# Side-chain changes in an antibody Fv against a DUF5666 protein

The target is a DUF5666 domain-containing protein from Chromobacteriaceae.

Target sequence (residues cited without a prefix): MKHLKQASLLAIAMFAFCHAAWAAKPIEVGEDGETRIVLSGTVVGPVQSGSKADGTFFKAFHLKLAQALRFDDGGSCGEQELRSLPLNQGDMARYQGKRIQVRAKVFCQENRTGSYHLSDIEVL

Starting Fv (heavy chain H: and light chain L:, each numbered sequentially): VH: QVQLQQWGAGLLKPSETLSLTCAVYGGSFRGQAYSWIRQPPGKGLEWIGEIFSTGSTNYNPSLKSRVTMSVDTSKNQFSLKVSSVTAADTAVYFCARPGDDFHTFGVWGKGTTVTVSS VL: QSVLTQPPSASGTPGQRVSISCSGSSSNIGDNSVWWYQQLPGTAPKLLIFLNNYRPSGVPDRFSGSKSGTSASLAISGLRSEDEADYYCAADDDSLDMKVFGTGTKVTVL

Predicted structure:
């Protein structure tokens, strides 16, 4: 499955390159949740999502990026262009309003948002 | 730029079902929360609920028994149904979603006026 | 039933500063971020301020937001005739498990 998806992505990217002058490659996100990236941004929030009634409630700060980044897991979340990502870790409030750099795991949150989140966050 | 277009029946009789649809253009459909908000004539805004592209929902508790939302990811559309309408459901209904830079109602549809006759 | 209370109206002359309060509780403004929306007559609301005090691209810096305790405030400095509109605060409410809007404030430019 992953090899077929990557082959299809490569074919699409090559085809798009022939028809589009400057398409940048998205950041590849592994389905195992172990892909790590370094990102800089401003900590904003908190932002509530989900519902207490169905047990999906959570509240998180977000890392607001200066420029959009493209992510693609070749799967459930697919290709998305994002200007912020949830910091899925409980100790981010002390950074509210500050520009920080983090090393973090990026993963697809399939069950509710269908979008990319950050976890296992190390502030550098 | 992301844009929303909305449509649906504007004139209803009491007890009918309100049905509205909103289509998303110029941005990715996945990874977003899609909302419906209404505004009765001369009054403020009331959040009806939200649906994610995954189909997960969160409804205003006071309306939850009468509200159903759905998504059609193949058409980049989301829909609202409100059952058993009364005159109290007369309002302008807006669809909304986050903009590319934001996490809430950054992009709004133009609104659909729904009138429930007596 | 609004849980966020705003004054029904505010007014000023061109060039003045107008402030709009938004009073809530610990379950909404106290623990959650505040959004502000501008609604010009006959149009859909437009995002004006997000996450307490950030402006979207294209919103002039004469609009500013702040929050203290369970209250929030929108300030419009250098008031202009095109600022005549309805303004709504908004926040998530943890107790009601929903998003709530303020009662709205009509700003009149004299």
């Amino acid at each position: 499955m992953k090899h077929l998806k990557q082959a299809s992505l490569l074919a699409i990217a090559m085809f798009a390159f022939c028809h589009a002058a400057w398409a940048a490659k998205p950041i590849e996100v592994g389905e195992d949740g172990e892909t790590r990236i370094v990102l800089s941004g401003t900590v904003v929030g908190p932002v509530q999502s989900g519902s207490k009634a169905d047990g999906t409630f959570f509240k998180a700060f977000h890392l607001k990026l200066a420029q959009a980044l493209r992510f693609d897991d070749g799967g459930s979340c697919g290709e998305q262009e994002l200007r912020s990502l949830p910091l899925n870790q409980g100790d981010m409030a002390r950074y509210q309003g500050k520009r920080i750099q983090v090393r973090a795991k990026v993963f697809c949150q399939e069950n509710r948002t269908g979008s990319y989140h950050l976890s296992d966050i190390e502030v550098l | 730029q992301v844009q929303l277009q909305q449509w649906g029946a504007g004139l209803l009789k009491p007890s009918e079902t309100l049905s509205l649809t909103c289509a998303v253009y110029g941005g990715s459909f996945r990874g977003q929360a899609y909302s419906w908000i209404r505004q009765p004539p001369g009054k403020g805004l009331e959040w009806i609920g939200e649906i994610f592209s995954t189909g997960s929902t969160n409804y205003n508790p006071s309306l939850k028994s009468r509200v159903t939302m759905s998504v059609d990811t193949s058409k980049n559309q989301f829909s609202l149904k409100v059952s058993s309408v009364t005159a109290a459901d007369t309002a302008v209904y807006f669809c909304a979603r986050p903009g590319d830079d934001f996490h809430t109602f950054g992009v709004w549809g133009k609104g659909t006026t729904v009138t429930v006759s007596s | 039933q609004s849980v966020l209370t705003q004054p029904p109206s505010a007014s000023g002359t061109p060039g003045q500063r107008v402030s709009i309060s938004c009073s809530g509780s610990s379950s909404n403004i106290g623990d959650n971020s505040v959004w502000w929306y501008q609604q010009l007559p006959g149009t859909a609301p437009k995002l004006l301020i997000f996450l307490n005090n950030y402006r979207p691209s294209g919103v002039p810096d004469r609009f500013s937001g702040s929050k203290s305790g369970t209250s929030a405030s929108l300030a419009i400095s250098g008031l202009r005739s095109e600022d005549e509109a309805d303004y709504y605060c908004a926040a998530d409410d943890d107790s009601l498990d929903m998003k709530v809007f303020g009662t709205g404030t009509k700003v009149t430019v004299l």

All structures here are computed, so every effect on binding is a prediction rather than a measurement.

## Design 1: H:H103P

With H:H103P, predicted affinity falls, and the starting Fv remains the baseline. In CDR-H3, H:His103 hydrogen-bonds to His62 and Ser84 and rests against His62. Proline cannot form those bonds and restricts the backbone, but the variant has no reliable pose to show whether either effect is responsible.

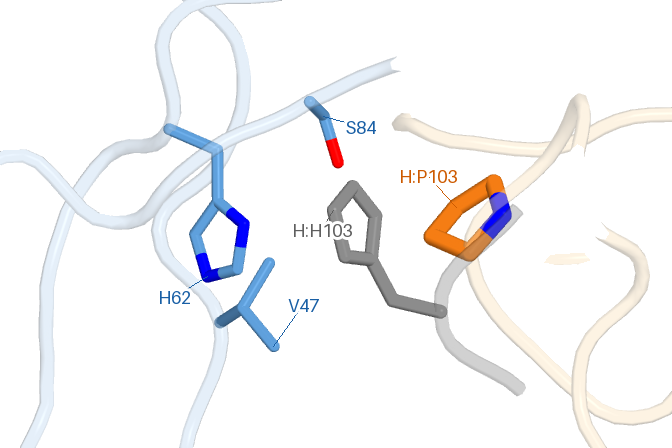
H:H103P overlaid on the baseline pose near Val47, His62 and Ser84, with the old side chain gray, the new one orange and target residues blue. These views use one predicted model apiece and draw its polar contacts as dashes; a bond that most other predictions lack is treated as absent in the text.

## Design 2: H:H103S + L:N32H + L:D92F

The combination H:H103S + L:N32H + L:D92F is computed to be strongly unfavorable and is dropped. Besides H:His103, it replaces L:Asn32 in CDR-L1, which hydrogen-bonds to Lys59, and L:Asp92 in CDR-L3, which lies against Gln48. The new contacts are uncertain, and no single change can be blamed.

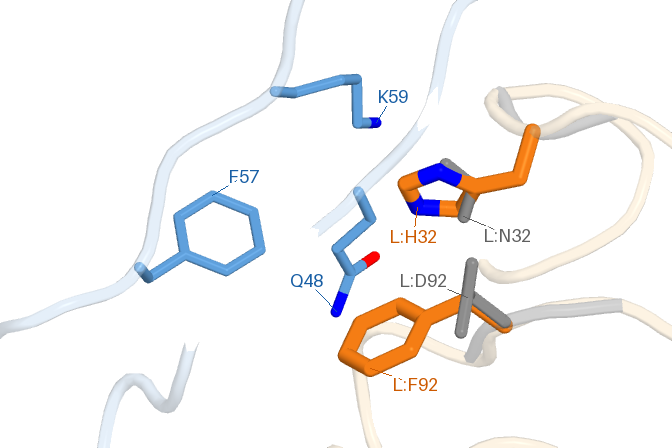
L:N32H + L:D92F overlaid on the baseline pose beside Gln48, Phe57 and Lys59.

## Design 3: H:Q32G + L:N32D

Predicted affinity rises with H:Q32G + L:N32D, which becomes the baseline. L:Asp32 turns the hydrogen bond with Lys59 into a salt bridge and also hydrogen-bonds to Gln48. Position H:32 in CDR-H1 only grazes Thr113 before and after, while H:Arg30 loses its bonds to the Gly75 and Ser76 backbone. Charge pairing is a plausible source of the gain, though neither change is tested alone.

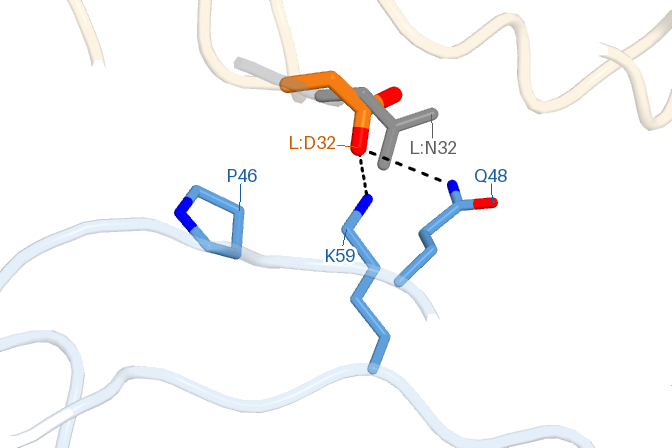
L:N32D with Pro46, Gln48 and Lys59.

## Design 4: L:M98G

L:M98G leaves predicted affinity essentially unchanged and is not kept. Neither methionine nor glycine makes a lasting target contact at this CDR-L3 position, which suggests that the side chain contributes little.

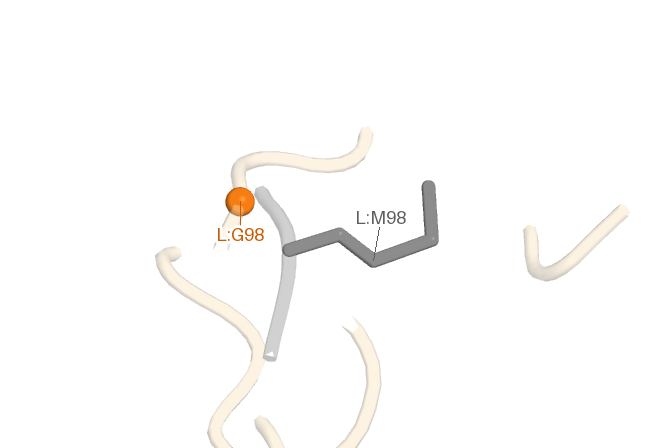
L:M98G, with no target residue near enough to draw.

## Design 5: H:S56N

H:S56N lowers predicted affinity, so serine stays. In CDR-H2, H:Ser56 hydrogen-bonds to Asp54, whereas the longer asparagine leans on Asp54 and bonds to the Asn111 backbone. Other heavy-chain contacts form, but the L:Asp31 backbone loses its bond to Lys59. A small hydroxyl side chain may fit better, although these mixed exchanges do not clearly explain the result.

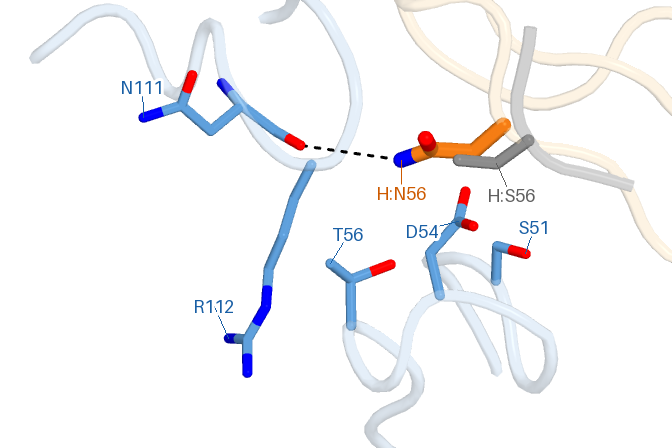
H:S56N among Ser51, Asp54, Thr56, Asn111 and Arg112.

## Design 6: H:G31Y + H:F52N

With H:G31Y + H:F52N, predicted affinity falls sharply, and the baseline stands. H:Gly31 in CDR-H1 skims Thr113 and Gly114, while H:Phe52 in CDR-H2 covers Ser49 and Gly50. The variant cannot be placed reliably. Tyrosine may crowd the target loop, or asparagine may fail to replace the aromatic packing surface.

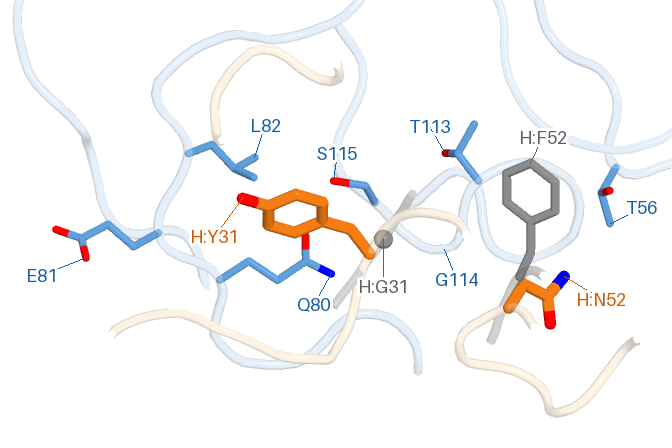
H:G31Y + H:F52N with Thr56, Gln80 to Leu82 and Thr113 to Ser115.

## Design 7: H:H103P + L:L51V + L:D92S

H:H103P + L:L51V + L:D92S is computed to be strongly favorable, and all three changes enter the baseline. In CDR-L2, L:Val51 contacts both Val44 and Gly45, where leucine meets only Val44. L:Ser92 stays against Gln48 while removing a charge from an acidic loop. H:Pro103 lightly brushes His62 and Ser84, and H:Phe52 shifts onto Arg112 and Thr113.

Unlike in design 1, the histidine being replaced has no stable target contact, so proline may cost less here. The gain cannot be assigned to any one change.

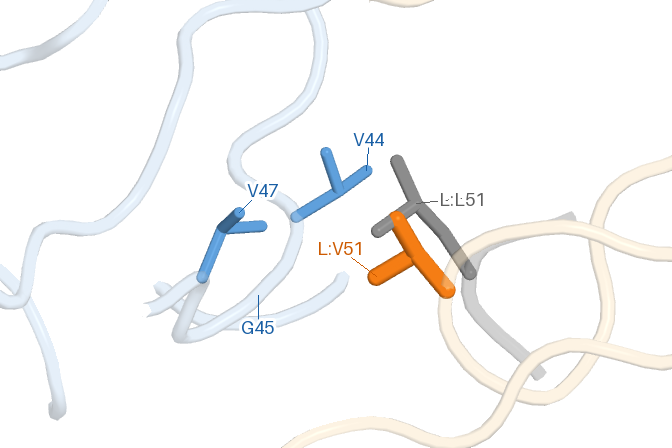
L:L51V beside Val44, Gly45 and Val47.

## Design 8: H:T54S + H:T104I + L:V51L

Predicted affinity falls steeply for H:T54S + H:T104I + L:V51L, which is set aside. In CDR-H2, H:Ser54 keeps the hydrogen bond to the Arg112 backbone but loses threonine's packing against Asn111 and Arg112. L:Leu51 gives up Gly45, and H:104 has no persistent target contact in either form. Poorer packing at H:54 and L:51 may contribute, though an indirect effect of H:Ile104 is possible.

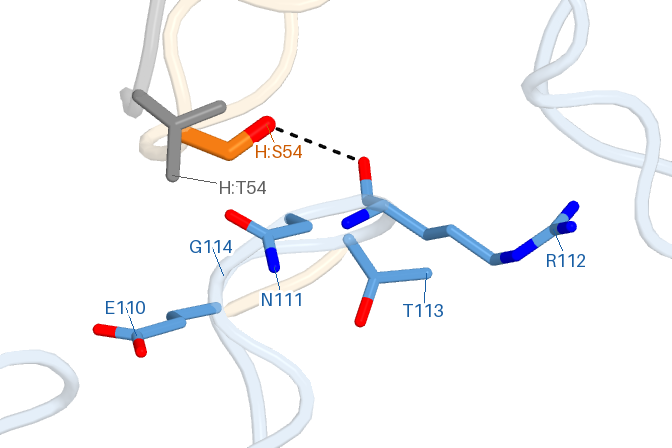
H:T54S against the target segment from Glu110 to Gly114.

## Design 9: H:N58H

H:N58H raises predicted affinity and joins the baseline. At this CDR-H2 position, asparagine touches Gly50 and hydrogen-bonds to Thr56, whereas histidine lies across Gly50 and Ser51. Its flat ring may suit these small loop residues well enough to offset the lost bond. Light-chain contacts also shift, with L:Asp31 replacing L:Asp94 in a salt bridge to Lys59.

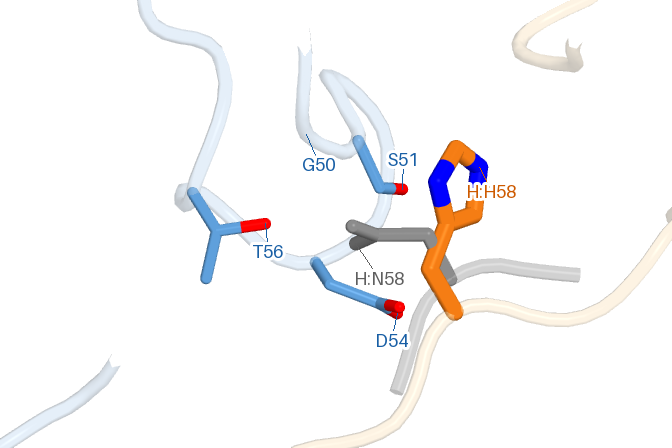
H:N58H with Gly50, Ser51, Asp54 and Thr56.

## Design 10: H:H58N + L:S92K

The pair H:H58N + L:S92K is computed to be highly unfavorable and is discarded. It undoes the preceding gain and replaces L:Ser92, which nestles against Gln48 and hydrogen-bonds with it. A long, charged lysine may not fit there, but the variant yields no dependable pose to confirm this.

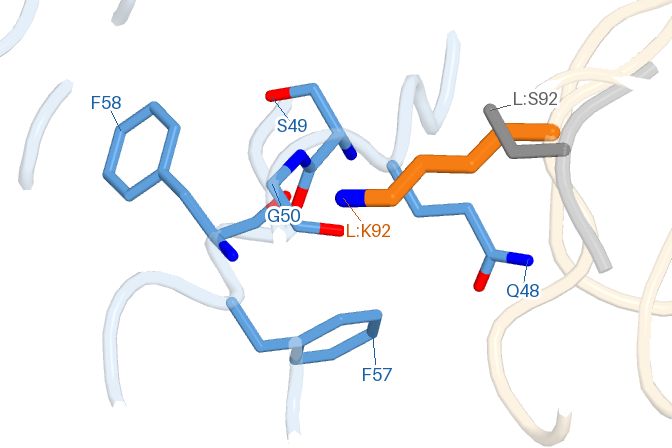
L:S92K overlaid on the baseline pose near Gln48, Ser49, Gly50, Phe57 and Phe58.

## Design 11: H:G31T + L:D32H

H:G31T + L:D32H brings a large fall in predicted affinity, leaving the baseline in place. H:Gly31 sits at the edge of Gln80 and Thr113 to Ser115, while L:Asp32 contacts Gln48 and bonds to its backbone. The new arrangement is uncertain. Added bulk at H:31 and lost negative charge near Lys59 are both possible causes.

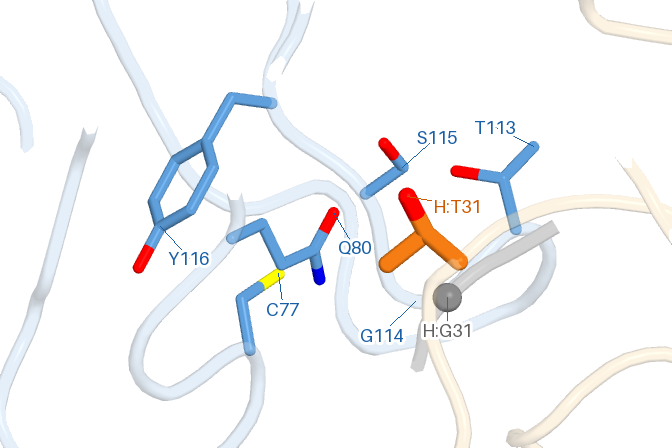
H:G31T overlaid on the baseline pose near Cys77, Gln80 and Thr113 to Tyr116.

## Design 12: H:H58S + L:D97A

For H:H58S + L:D97A, predicted affinity drops sharply, and neither change is kept. H:Ser58 scarcely reaches Gly50 and Ser51, which histidine covers. In CDR-L3, L:Asp97 hydrogen-bonds to Ser51 and the backbone of Lys52 and Ala53, contacts that alanine loses. A carboxylate is well suited to accepting such bonds, and both changes probably loosen the hold on the same target loop.

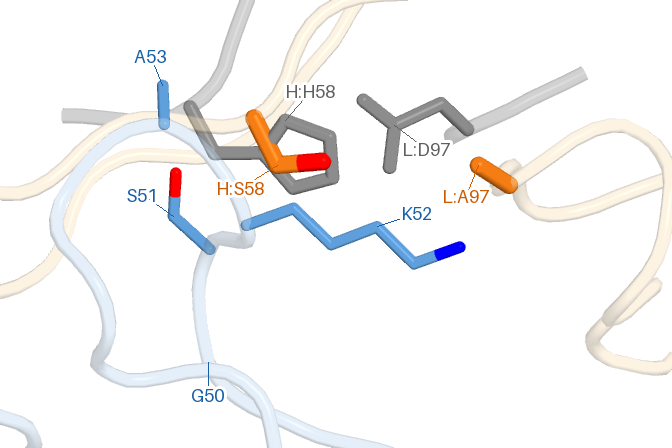
H:H58S + L:D97A around Gly50, Ser51, Lys52 and Ala53.

## Design 13: H:G31L + H:D100Y

H:G31L + H:D100Y is computed to be very unfavorable, so the baseline holds. The original residues make only glancing contacts, whereas H:Leu31 presses on Gly114 and H:Tyr100, in CDR-H3, on Glu81. However, the backbone bond between H:Gly32 and Thr113 disappears, as does the packing of H:Thr54 against Arg112. The larger side chains seem to gain contacts at the expense of more useful ones.

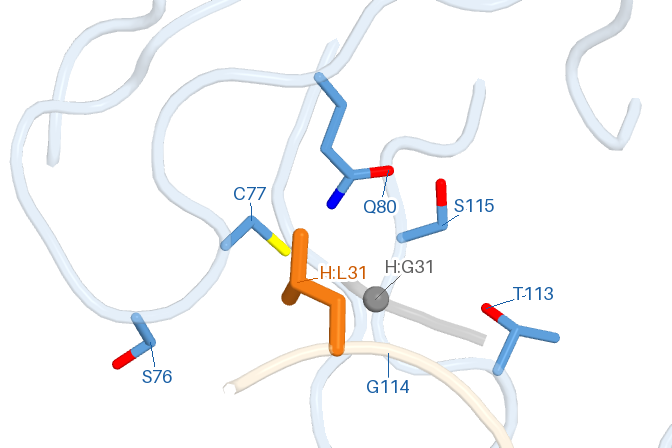
H:G31L among Ser76, Cys77, Gln80 and Thr113 to Ser115.

## Design 14: H:S53L + H:S56Y + L:D32Y

Predicted affinity falls far below the baseline with H:S53L + H:S56Y + L:D32Y, which is dropped. The Fv adopts a different pose. Position H:53 moves from the fringe of Thr113 and Gly114 to that of Ser76, and H:Tyr56 extends beyond Arg112 to Thr113 and Gly114. L:Tyr32 leaves Gln48 for Ala68, Glu81 and Arg83. The original interface probably cannot accommodate this much bulk.

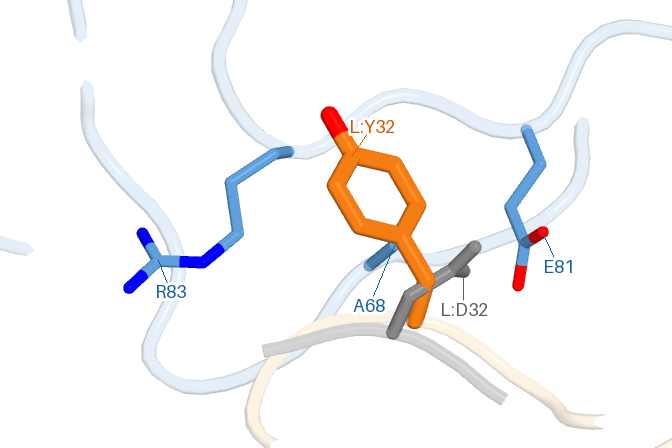
L:D32Y near Ala68, Glu81 and Arg83, with the baseline Fv overlaid on the new pose.

## Design 15: H:T54S + H:H58N + L:S92D

H:T54S + H:H58N + L:S92D is computed to be unfavorable and is not adopted. H:Ser54 preserves the Arg112 contacts, and H:Asn58 still touches Ser51 while bonding to the Gly50 backbone. L:Asp92 remains against Gln48 but loses the hydrogen bonds to it. That loss may matter, although design 9 suggests that removing H:His58 could be enough.

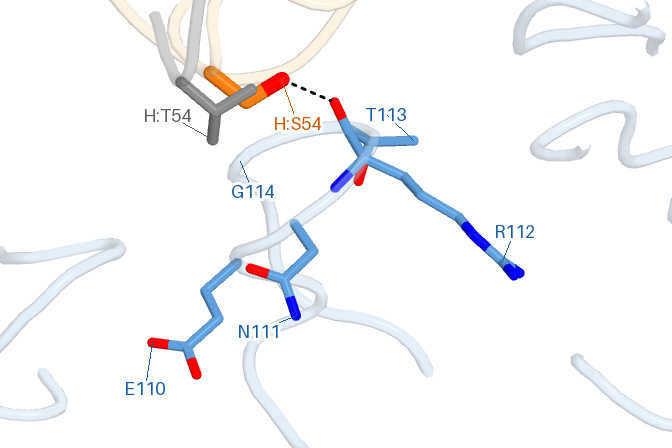
H:T54S beside Glu110, Asn111, Arg112, Thr113 and Gly114.

## Design 16: H:D101T + L:D94W

With H:D101T + L:D94W, predicted affinity falls steeply, and the baseline is retained. H:Asp101 in CDR-H3 forms a salt bridge with Arg83. L:Asp94 in CDR-L3 forms another with Lys52 and lies against Phe57. Neutral replacements cannot pair these charges, and tryptophan may also crowd the site, but no trustworthy pose distinguishes these explanations.

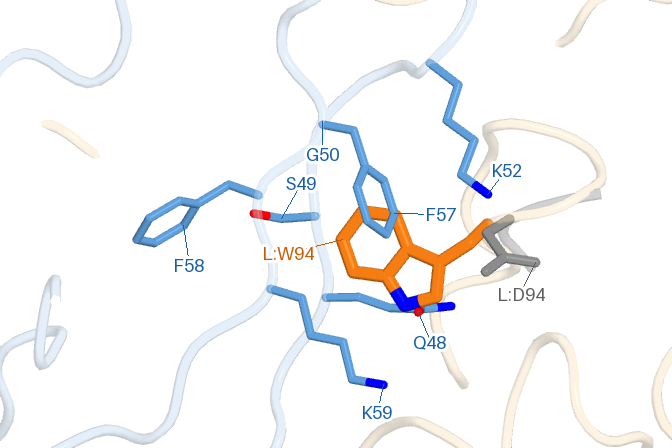
L:D94W overlaid on the baseline pose near Gln48, Lys52, Phe57 and Lys59.

## What the target wants from a binder

Design 9 is the best overall, with predicted affinity far above that of the starting Fv. It carries H:Q32G + H:N58H + H:H103P + L:N32D + L:L51V + L:D92S.

Final sequence: VH: QVQLQQWGAGLLKPSETLSLTCAVYGGSFRGGAYSWIRQPPGKGLEWIGEIFSTGSTHYNPSLKSRVTMSVDTSKNQFSLKVSSVTAADTAVYFCARPGDDFPTFGVWGKGTTVTVSS VL: QSVLTQPPSASGTPGQRVSISCSGSSSNIGDDSVWWYQQLPGTAPKLLIFVNNYRPSGVPDRFSGSKSGTSASLAISGLRSEDEADYYCAASDDSLDMKVFGTGTKVTVL

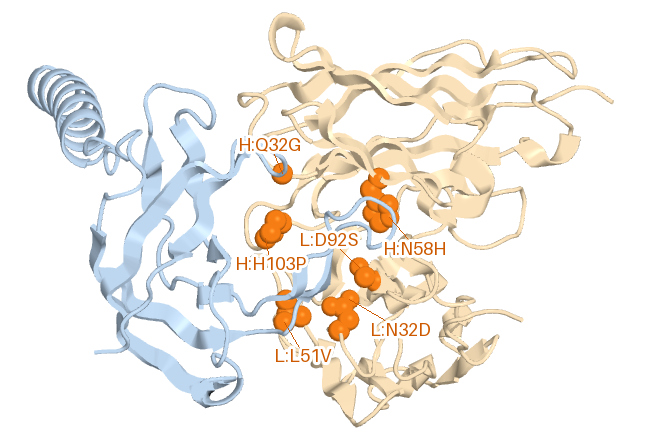
The final complex, with the target pale blue, the binder pale orange and side chains that differ from the start as orange spheres.

The predictions favor acidic side chains facing the target's basic ones: H:Asp101 at Arg83, L:Asp31 at Lys59 and L:Asp94 at Lys52. They also favor polar partners for exposed backbone, with L:Asp97 at Ser51 to Ala53, and L:Asp32 and a small L:Ser92 at Gln48.

Modeled packing relies on a ring at H:58 over Gly50 and Ser51, and on aromatic H:Phe52 with compact H:Thr54 and H:Ser56 around Arg112. Nonpolar surfaces cover the target's valines, with L:Val51 and L:Tyr54 on Val44, and H:Phe102 and L:Trp35 on Val47.

The predictions disfavor designs that enlarge H:Gly31 or H:Ser56, put bulky residues at L:32 or L:92, or remove the aspartates at H:101, L:94 or L:97. Most of these preferences come from combined changes, so they are less certain for any single position.